# Designing a minibinder against Pichia kudriavzevii RPAP2

Target sequence: MTTVTVDDFKRLIHPLETHPLLTPKEANNLTYQIIELLMDKPCTSQLLQLLARYLTPQAYDALVEERIINHHCGYPLCPYSSSSIHDGEVNTVAKRLNMRAYYKTRYCSKRHYQCSEVFKRQLNSDALFMRVDLDREWFTEGSIENGIVLLEEEEGVVKSLNGLTID

Starting binder: RRFLRRFRSFAEHSDLFERLREILERDLGDRGEDLAENVMIYFMEMEEITPESVRSWLERLARREGVELSDEAKEEVVRELLEERRR

This is the structural model for those sequences.
Amino acid sequence: MTTVTVDDFKRLIHPLETHPLLTPKEANNLTYQIIELLMDKPCTSQLLQLLARYLTPQAYDALVEERIINHHCGYPLCPYSSSSIHDGEVNTVAKRLNMRAYYKTRYCSKRHYQCSEVFKRQLNSDALFMRVDLDREWFTEGSIENGIVLLEEEEGVVKSLNGLTID
Amino acid sequence: RRFLRRFRSFAEHSDLFERLREILERDLGDRGEDLAENVMIYFMEMEEITPESVRSWLERLARREGVELSDEAKEEVVRELLEERRR
Repeated sequence: MTTVTVDDFKRLIHPLETHPLLTPKEANNLTYQIIELLMDKPCTSQLLQLLARYLTPQAYDALVEERIINHHCGYPLCPYSSSSIHDGEVNTVAKRLNMRAYYKTRYCSKRHYQCSEVFKRQLNSDALFMRVDLDREWFTEGSIENGIVLLEEEEGVVKSLNGLTID
Repeated sequence: RRFLRRFRSFAEHSDLFERLREILERDLGDRGEDLAENVMIYFMEMEEITPESVRSWLERLARREGVELSDEAKEEVVRELLEERRR
């Protein structure tokens, strides 16, 4: 299992790093490249946080769908794959009500469905080609990437603090 | 695959694409089709547009692509996008 890292992504977008703004065609191509990179592989948490700079909610949905088509858990951090995860009819009522019928064939667990939804809610809806300063450094002070909260990281910190006797 | 759904949307606006291509090829020759494709993606992705927002964005696109659009071509593109949004 090969986990995709920030360095892998850096090599992918290197030609674009000198441009603070993408054309619509460049934005579409980058979105396609992100999906192709992650449709059948997990990524590191740091890479997922970075991707918030480059993803809209719609592009993220497309990534999740392609992962499901390839029999992978929809959540990009997850390495789980099984024929039980598969493309099928979307039950819009079950989706709206967060029912098991919606997520059981799309994610390995309810938890990864929740993690995926928490990440998606933090995404900017602005079209990628309208985003500026895309050539700025990653993970710098005050950057968007630093502020992206991943549910499993937040819960892990809380659990660690609850288990500690030292303050 | 589902991530290609926006390419299928071009078919729903094929008349718009042809009009944009004609306008932009008149101004830019061979470079016009590429810009028309960019304008189509912009139109399909942006929920709300105004004459000012489209004009401003066209100027940024032209600068990024290293081309010069005449004022006439810009205003024709603005008109086409706004008319299509009303259809």

The target is the RNA polymerase II subunit B1 CTD phosphatase RPAP2 homolog from Pichia kudriavzevii, possibly just one domain of it. The 87-residue binder meets a site that includes the target's helical residues P24, K25, N28, Y32, I35, E66, F129 and M130, and its loop residues L21 and T23.

All structures and outcomes here are computed predictions, untested by experiment. Each candidate carries swaps in the binder and is compared with the template, the leading design at that point.

## N38D, E45A, L61Y

Q: Do N38D, E45A and L61Y disrupt the binder's association with the target?

A: Yes, predicted association is weakened. On binder helix 3, D38 keeps asparagine's hydrogen bond to the target's K25 backbone, and A45 still meets target F129. On helix 4, Y61 adds target P24 to its T23 contact. These preserved contacts do not explain the decline, though the binder's R2 loses a salt bridge to target E65.

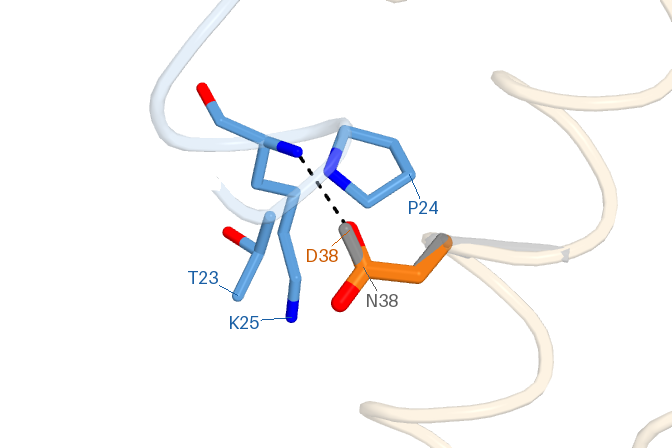
N38D beside target T23, P24 and K25, with the old side chain gray, the new one orange and target residues blue. Throughout, dashed lines are the polar contacts of just the one model drawn; the discussion ignores those that don't recur across predictions.

## R2Y, N38Y

Q: Does the R2Y, N38Y variant gain or lose affinity for the target?

A: It loses much of its predicted affinity, and its placement becomes uncertain. Tyrosine cannot reproduce the salt bridges from R2, on helix 1, to target E65 and D87. It may also be too bulky where N38 nestles against target P24 and K25.

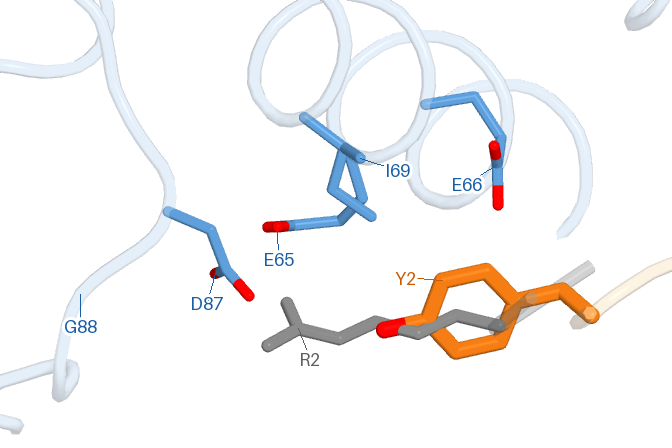
R2Y near target E65, E66 and D87.

## R2E, F3Q, R64W

Q: Would ordering R2E, F3Q and R64W give me a better binder?

A: No, a far worse one is predicted, with no reliable docking position. R2E brings negative charge toward acidic target partners, and F3Q removes a ring from target Y32 and I35. R64W gives up helix 4's salt bridge to target E26. Any of these could contribute.

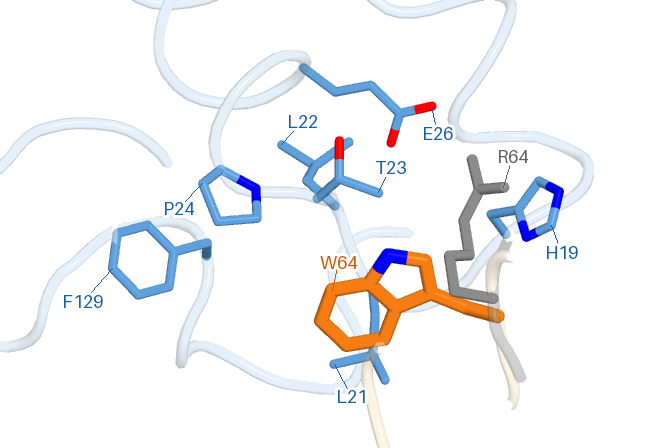
R64W near target H19, L21 and E26.

## F7Y, D34K, E37Q

Q: Would replacing the template with the F7Y, D34K, E37Q variant improve our hit?

A: No, it is a large predicted setback, leaving the binding arrangement unresolved. The template's F7 only grazes target N28, whereas D34 and E37 on helix 3 form salt bridges with target K25. Reversing one charge and neutralizing the other probably leaves that lysine facing repulsion.

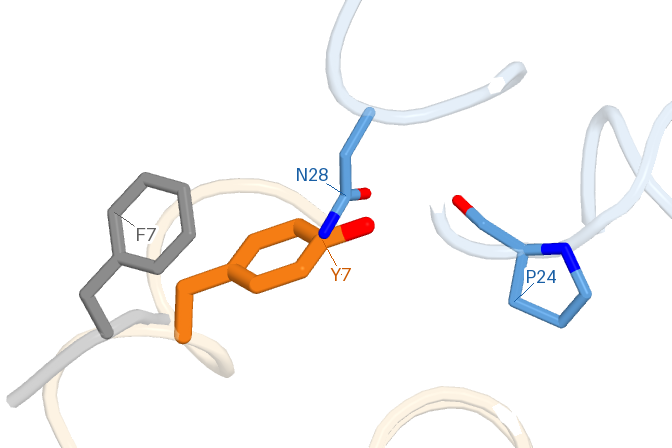
F7Y, overlaid on the earlier design's pose, near target P24 and N28.

## F3M, R6Q, I41Y

Q: Do F3M, R6Q and I41Y disrupt association?

A: Yes, modelled association weakens. F3 lay against target Y32, I35 and E66, but M3 merely brushes A62. Binder position 6 makes no lasting contact either way. On helix 3, Y41 adds target N28 to isoleucine's P24 and K25 contacts, which apparently cannot offset a looser helix 1.

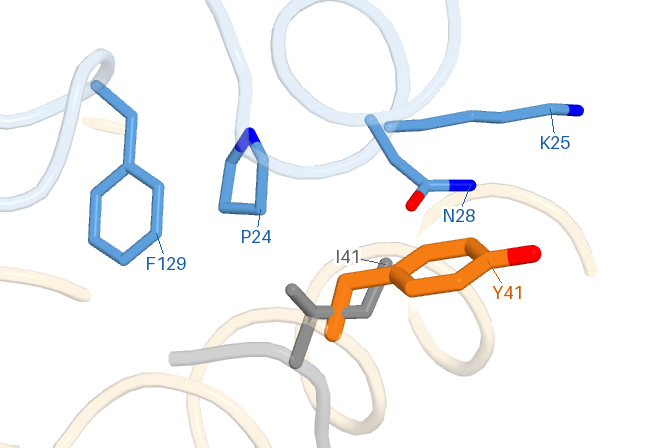
I41Y beside target P24, K25 and N28.

## F17Y, R21I, R64Q

Q: Does the F17Y, R21I, R64Q variant gain or lose affinity?

A: It gains predicted affinity and becomes the template. Binder positions 17 and 21, on helix 2, stay clear of the target. Q64 gives up arginine's links to target H19 and E26, keeps the hydrogen bond to L21's backbone and settles against T23. The binder's R60 gains hydrogen bonds to the backbones of target L22 and F129. Helix 4 may sit better, though the helix 2 swaps could act indirectly.

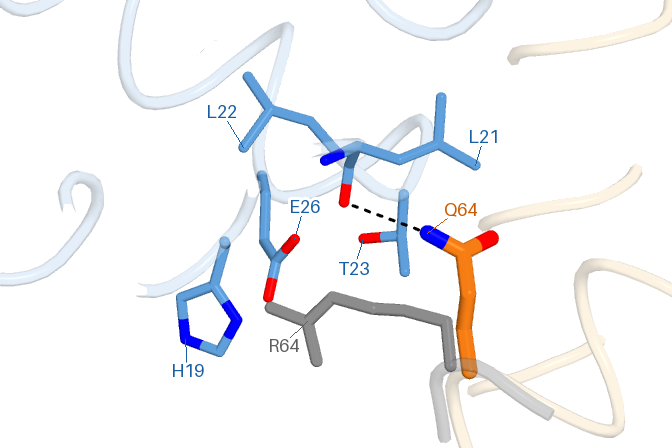
R64Q among target H19, L21, T23 and E26.

## R2L, F7M

Q: Would ordering R2L with F7M give me a better binder?

A: No, an equivalent one is predicted, so the template stays. In this template, R2 has no stable partner and F7 rests against target Y32 and A62. L2 takes over those contacts while M7 disengages, suggesting an even trade of hydrophobic groups.

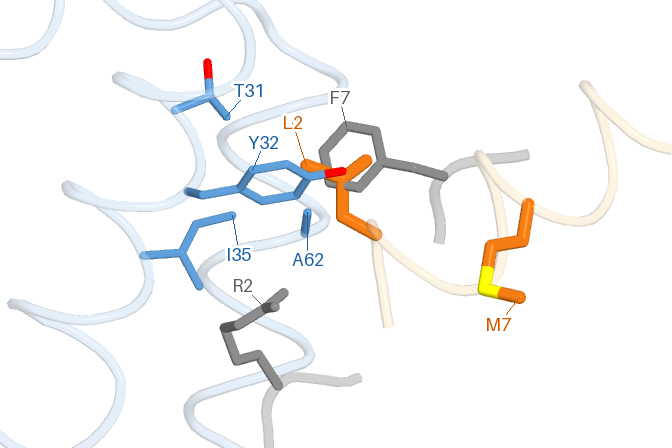
R2L and F7M near target Y32 and A62, with the old binder overlaid on the new pose.

## F3N, I41P

Q: Would moving to the F3N, I41P variant improve our hit?

A: No, the predicted setback is large. Binder position 3 only skims target E66 before and after. I41 covered target P24, K25 and N28, but proline reaches only P24, and the binder's D34 loses its salt bridge to K25. Proline lacks a backbone NH and probably distorts helix 3.

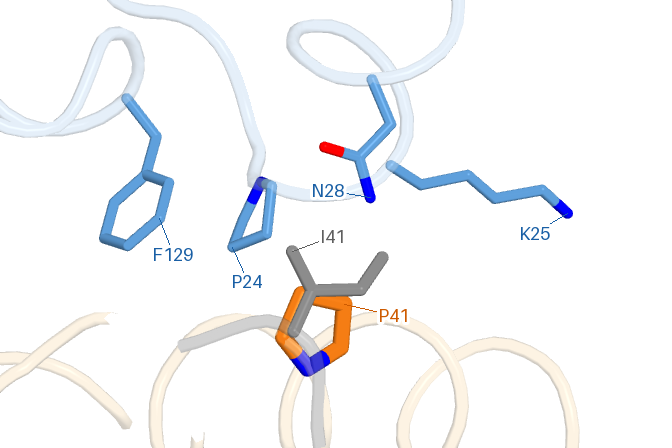
I41P near target P24, K25 and N28.

## R6M, E65L

Q: Do R6M and E65L disrupt association?

A: No, predicted association is essentially unaffected, and neither swap is kept. M6 leaves arginine's partner, target E65, for Y32, I35 and A62. On binder helix 4, L65 sits against target T23, which glutamate scarcely reached. The added hydrophobic contact brings no evident benefit.

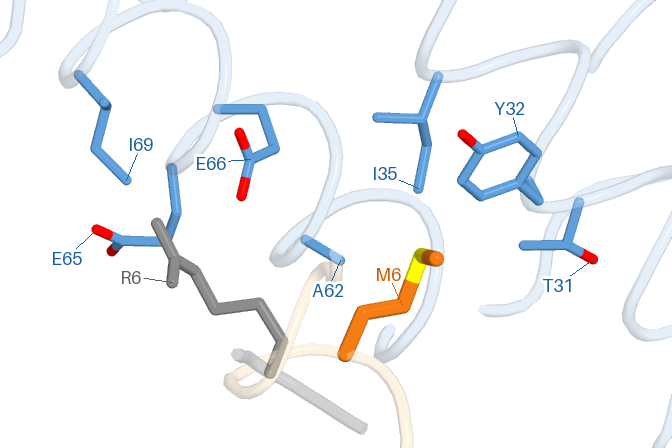
R6M near target Y32, I35, A62 and E65.

## I41R, E65K

Q: Does the I41R, E65K variant gain or lose affinity?

A: Predicted affinity drops sharply, and no dependable pose emerges. R41 replaces a hydrophobic side chain beside target P24 and K25 with a positive one, which the lysine may repel. Binder position 65 had little target contact, but its charge reversal could also matter.

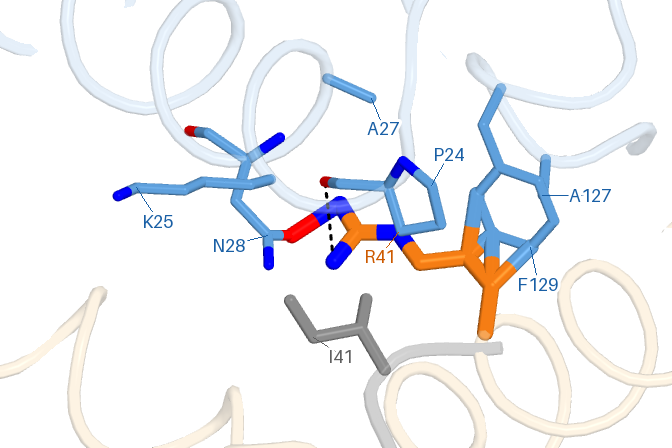
I41R near target P24, K25 and N28.

## F3L, E45Q

Q: Would ordering F3L with E45Q give me a better binder?

A: Yes, a better one is predicted, and it becomes the template. Where F3 had only fleeting contact with target E66, L3 fits against Y32, I35, E36 and E66. Q45 stays on target F129 and adds a hydrogen bond to N28, plausibly because its amide can donate as well as accept. The swaps' separate shares are unknown.

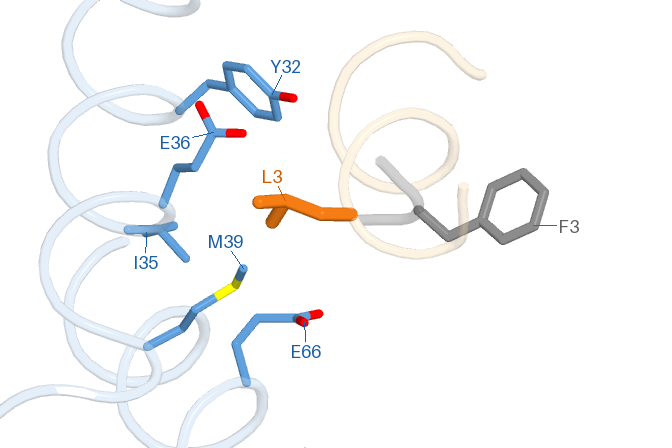
F3L against target Y32, I35, E36 and E66.

## L4Y, R8F

Q: Would adopting the L4Y, R8F variant improve our hit?

A: Yes, it is a predicted improvement, and both swaps carry forward. On helix 1, Y4 keeps leucine's contact with target Y32. R8 had no lasting partner, whereas F8 lies across target N28, N29 and Y32. The rings likely suit the flat faces of that tyrosine and the neighboring amides.

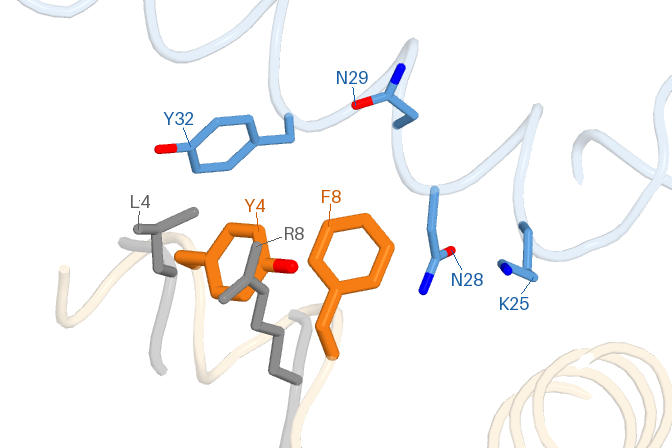
R8F and L4Y beside target N28, N29 and Y32.

## R60S, L61G

Q: Do R60S and L61G disrupt association?

A: Yes, predicted association is severely disrupted. R60 lay along target L21 and hydrogen-bonded to F129's backbone, while L61 covered T23. Neither small replacement holds on, and the binder's Q64 also leaves T23. Glycine may additionally destabilize helix 4.

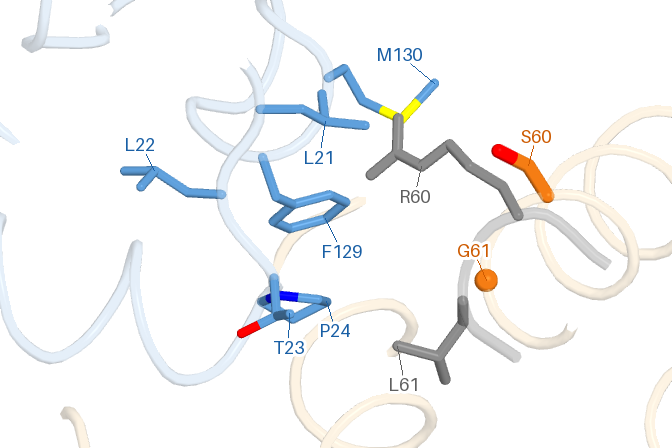
R60S and L61G near target L21, T23 and F129.

## R6N, E37I, I41A

Q: Does the R6N, E37I, I41A variant gain or lose affinity?

A: It loses predicted affinity. N6 drops arginine's contact with target A62. I37 still touches target K25 but cannot form a salt bridge, and A41 retains P24 while losing K25 and N28. The binder's F7 also slips off N28. Lost charge pairing and thinner packing may both contribute.

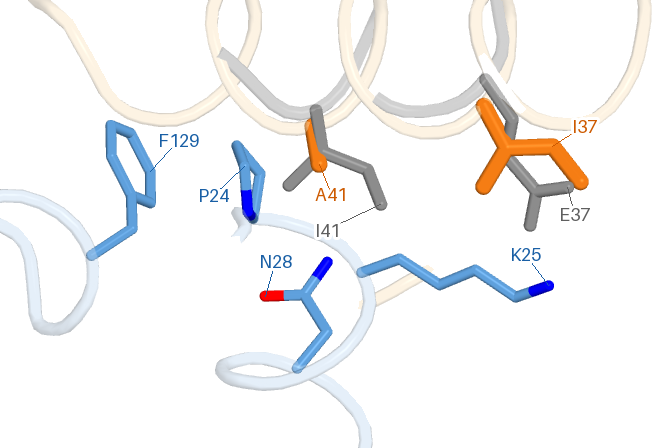
I41A and E37I near target P24, K25 and N28.

## F8Q, E37Y

Q: Would ordering F8Q with E37Y give me a better binder?

A: No, a worse one is predicted. Q8 keeps target Y32 but loses N28 and N29, and the binder's F7 again lets go of N28. Y37 touches target K25 without glutamate's salt bridge. The ring at 8, the charge at 37, or both appear useful.

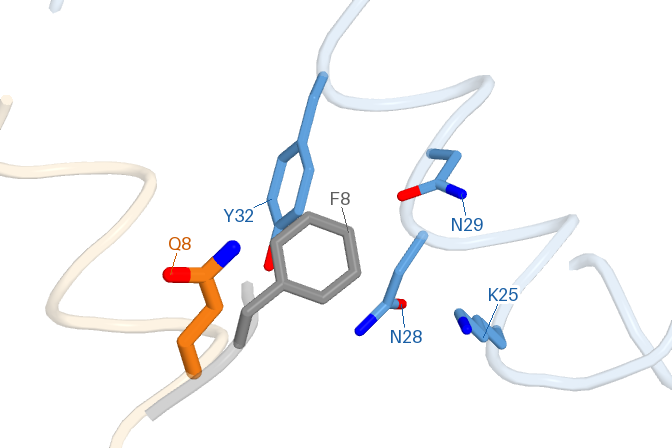
F8Q near target N28, N29 and Y32.

## L3A, E37D

Q: Would switching to the L3A, E37D variant improve our hit?

A: No, it is a lateral change in the predictions, so the template stands. A3 loses target Y32 but keeps I35 and E66, gaining a backbone hydrogen bond to the latter. D37 preserves the salt bridge to target K25, suggesting that charge matters more than length here.

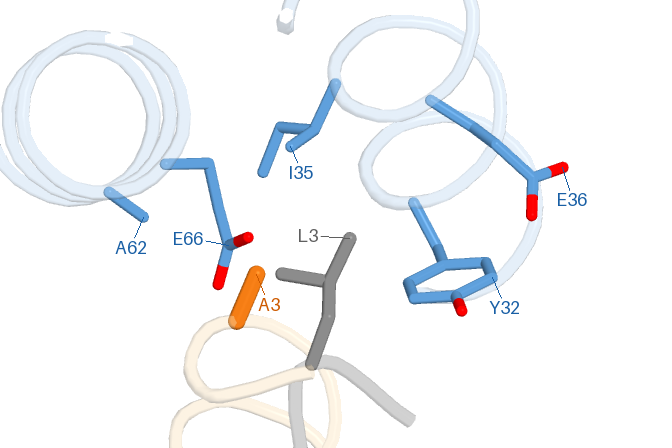
L3A near target Y32, I35 and E66.

## What this target wants

The best design combines F3L, L4Y, R8F, F17Y, R21I, E45Q and R64Q. It is predicted to bind far better than the start, with a confidently modelled interface.

Final binder: RRLYRRFFSFAEHSDLYERLIEILERDLGDRGEDLAENVMIYFMQMEEITPESVRSWLERLARQEGVELSDEAKEEVVRELLEERRR

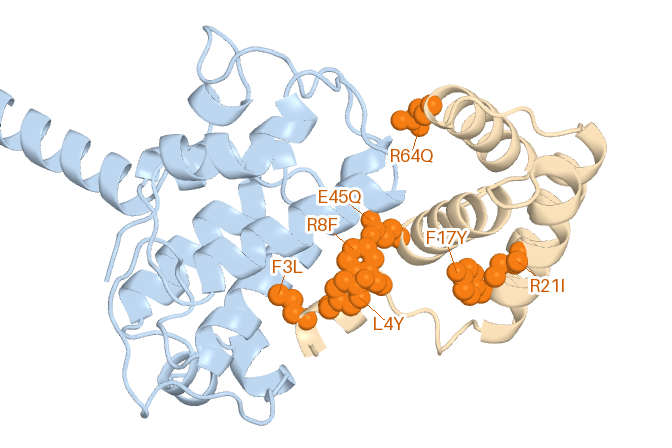
The final complex, with the target pale blue, the binder pale orange and side chains changed from the start as orange spheres.

On binder helix 1, the predictions favor aromatic side chains at 4, 7 and 8 around target Y32 and N28. A nonpolar residue at 3, leucine or even alanine, suits target I35.

On helix 3, they favor acids at 34 and 37 for target K25, asparagine at 38 for its backbone, and isoleucine at 41 against P24. The binder's Y42, Q45 and M46 cover target F129, with Q45 also hydrogen-bonding to N28. On helix 4, W57 meets target P24, while R60, L61 and Q64 hold the loop at L21 and T23.

The predictions disfavor positive charge facing target K25, removing the acid at binder position 37, proline in helix 3, and shrinking positions 60 and 61. Every candidate replacing the binder's N38 or I41 fares worse. Because swaps always come in groups, these preferences remain inferences about the individual positions.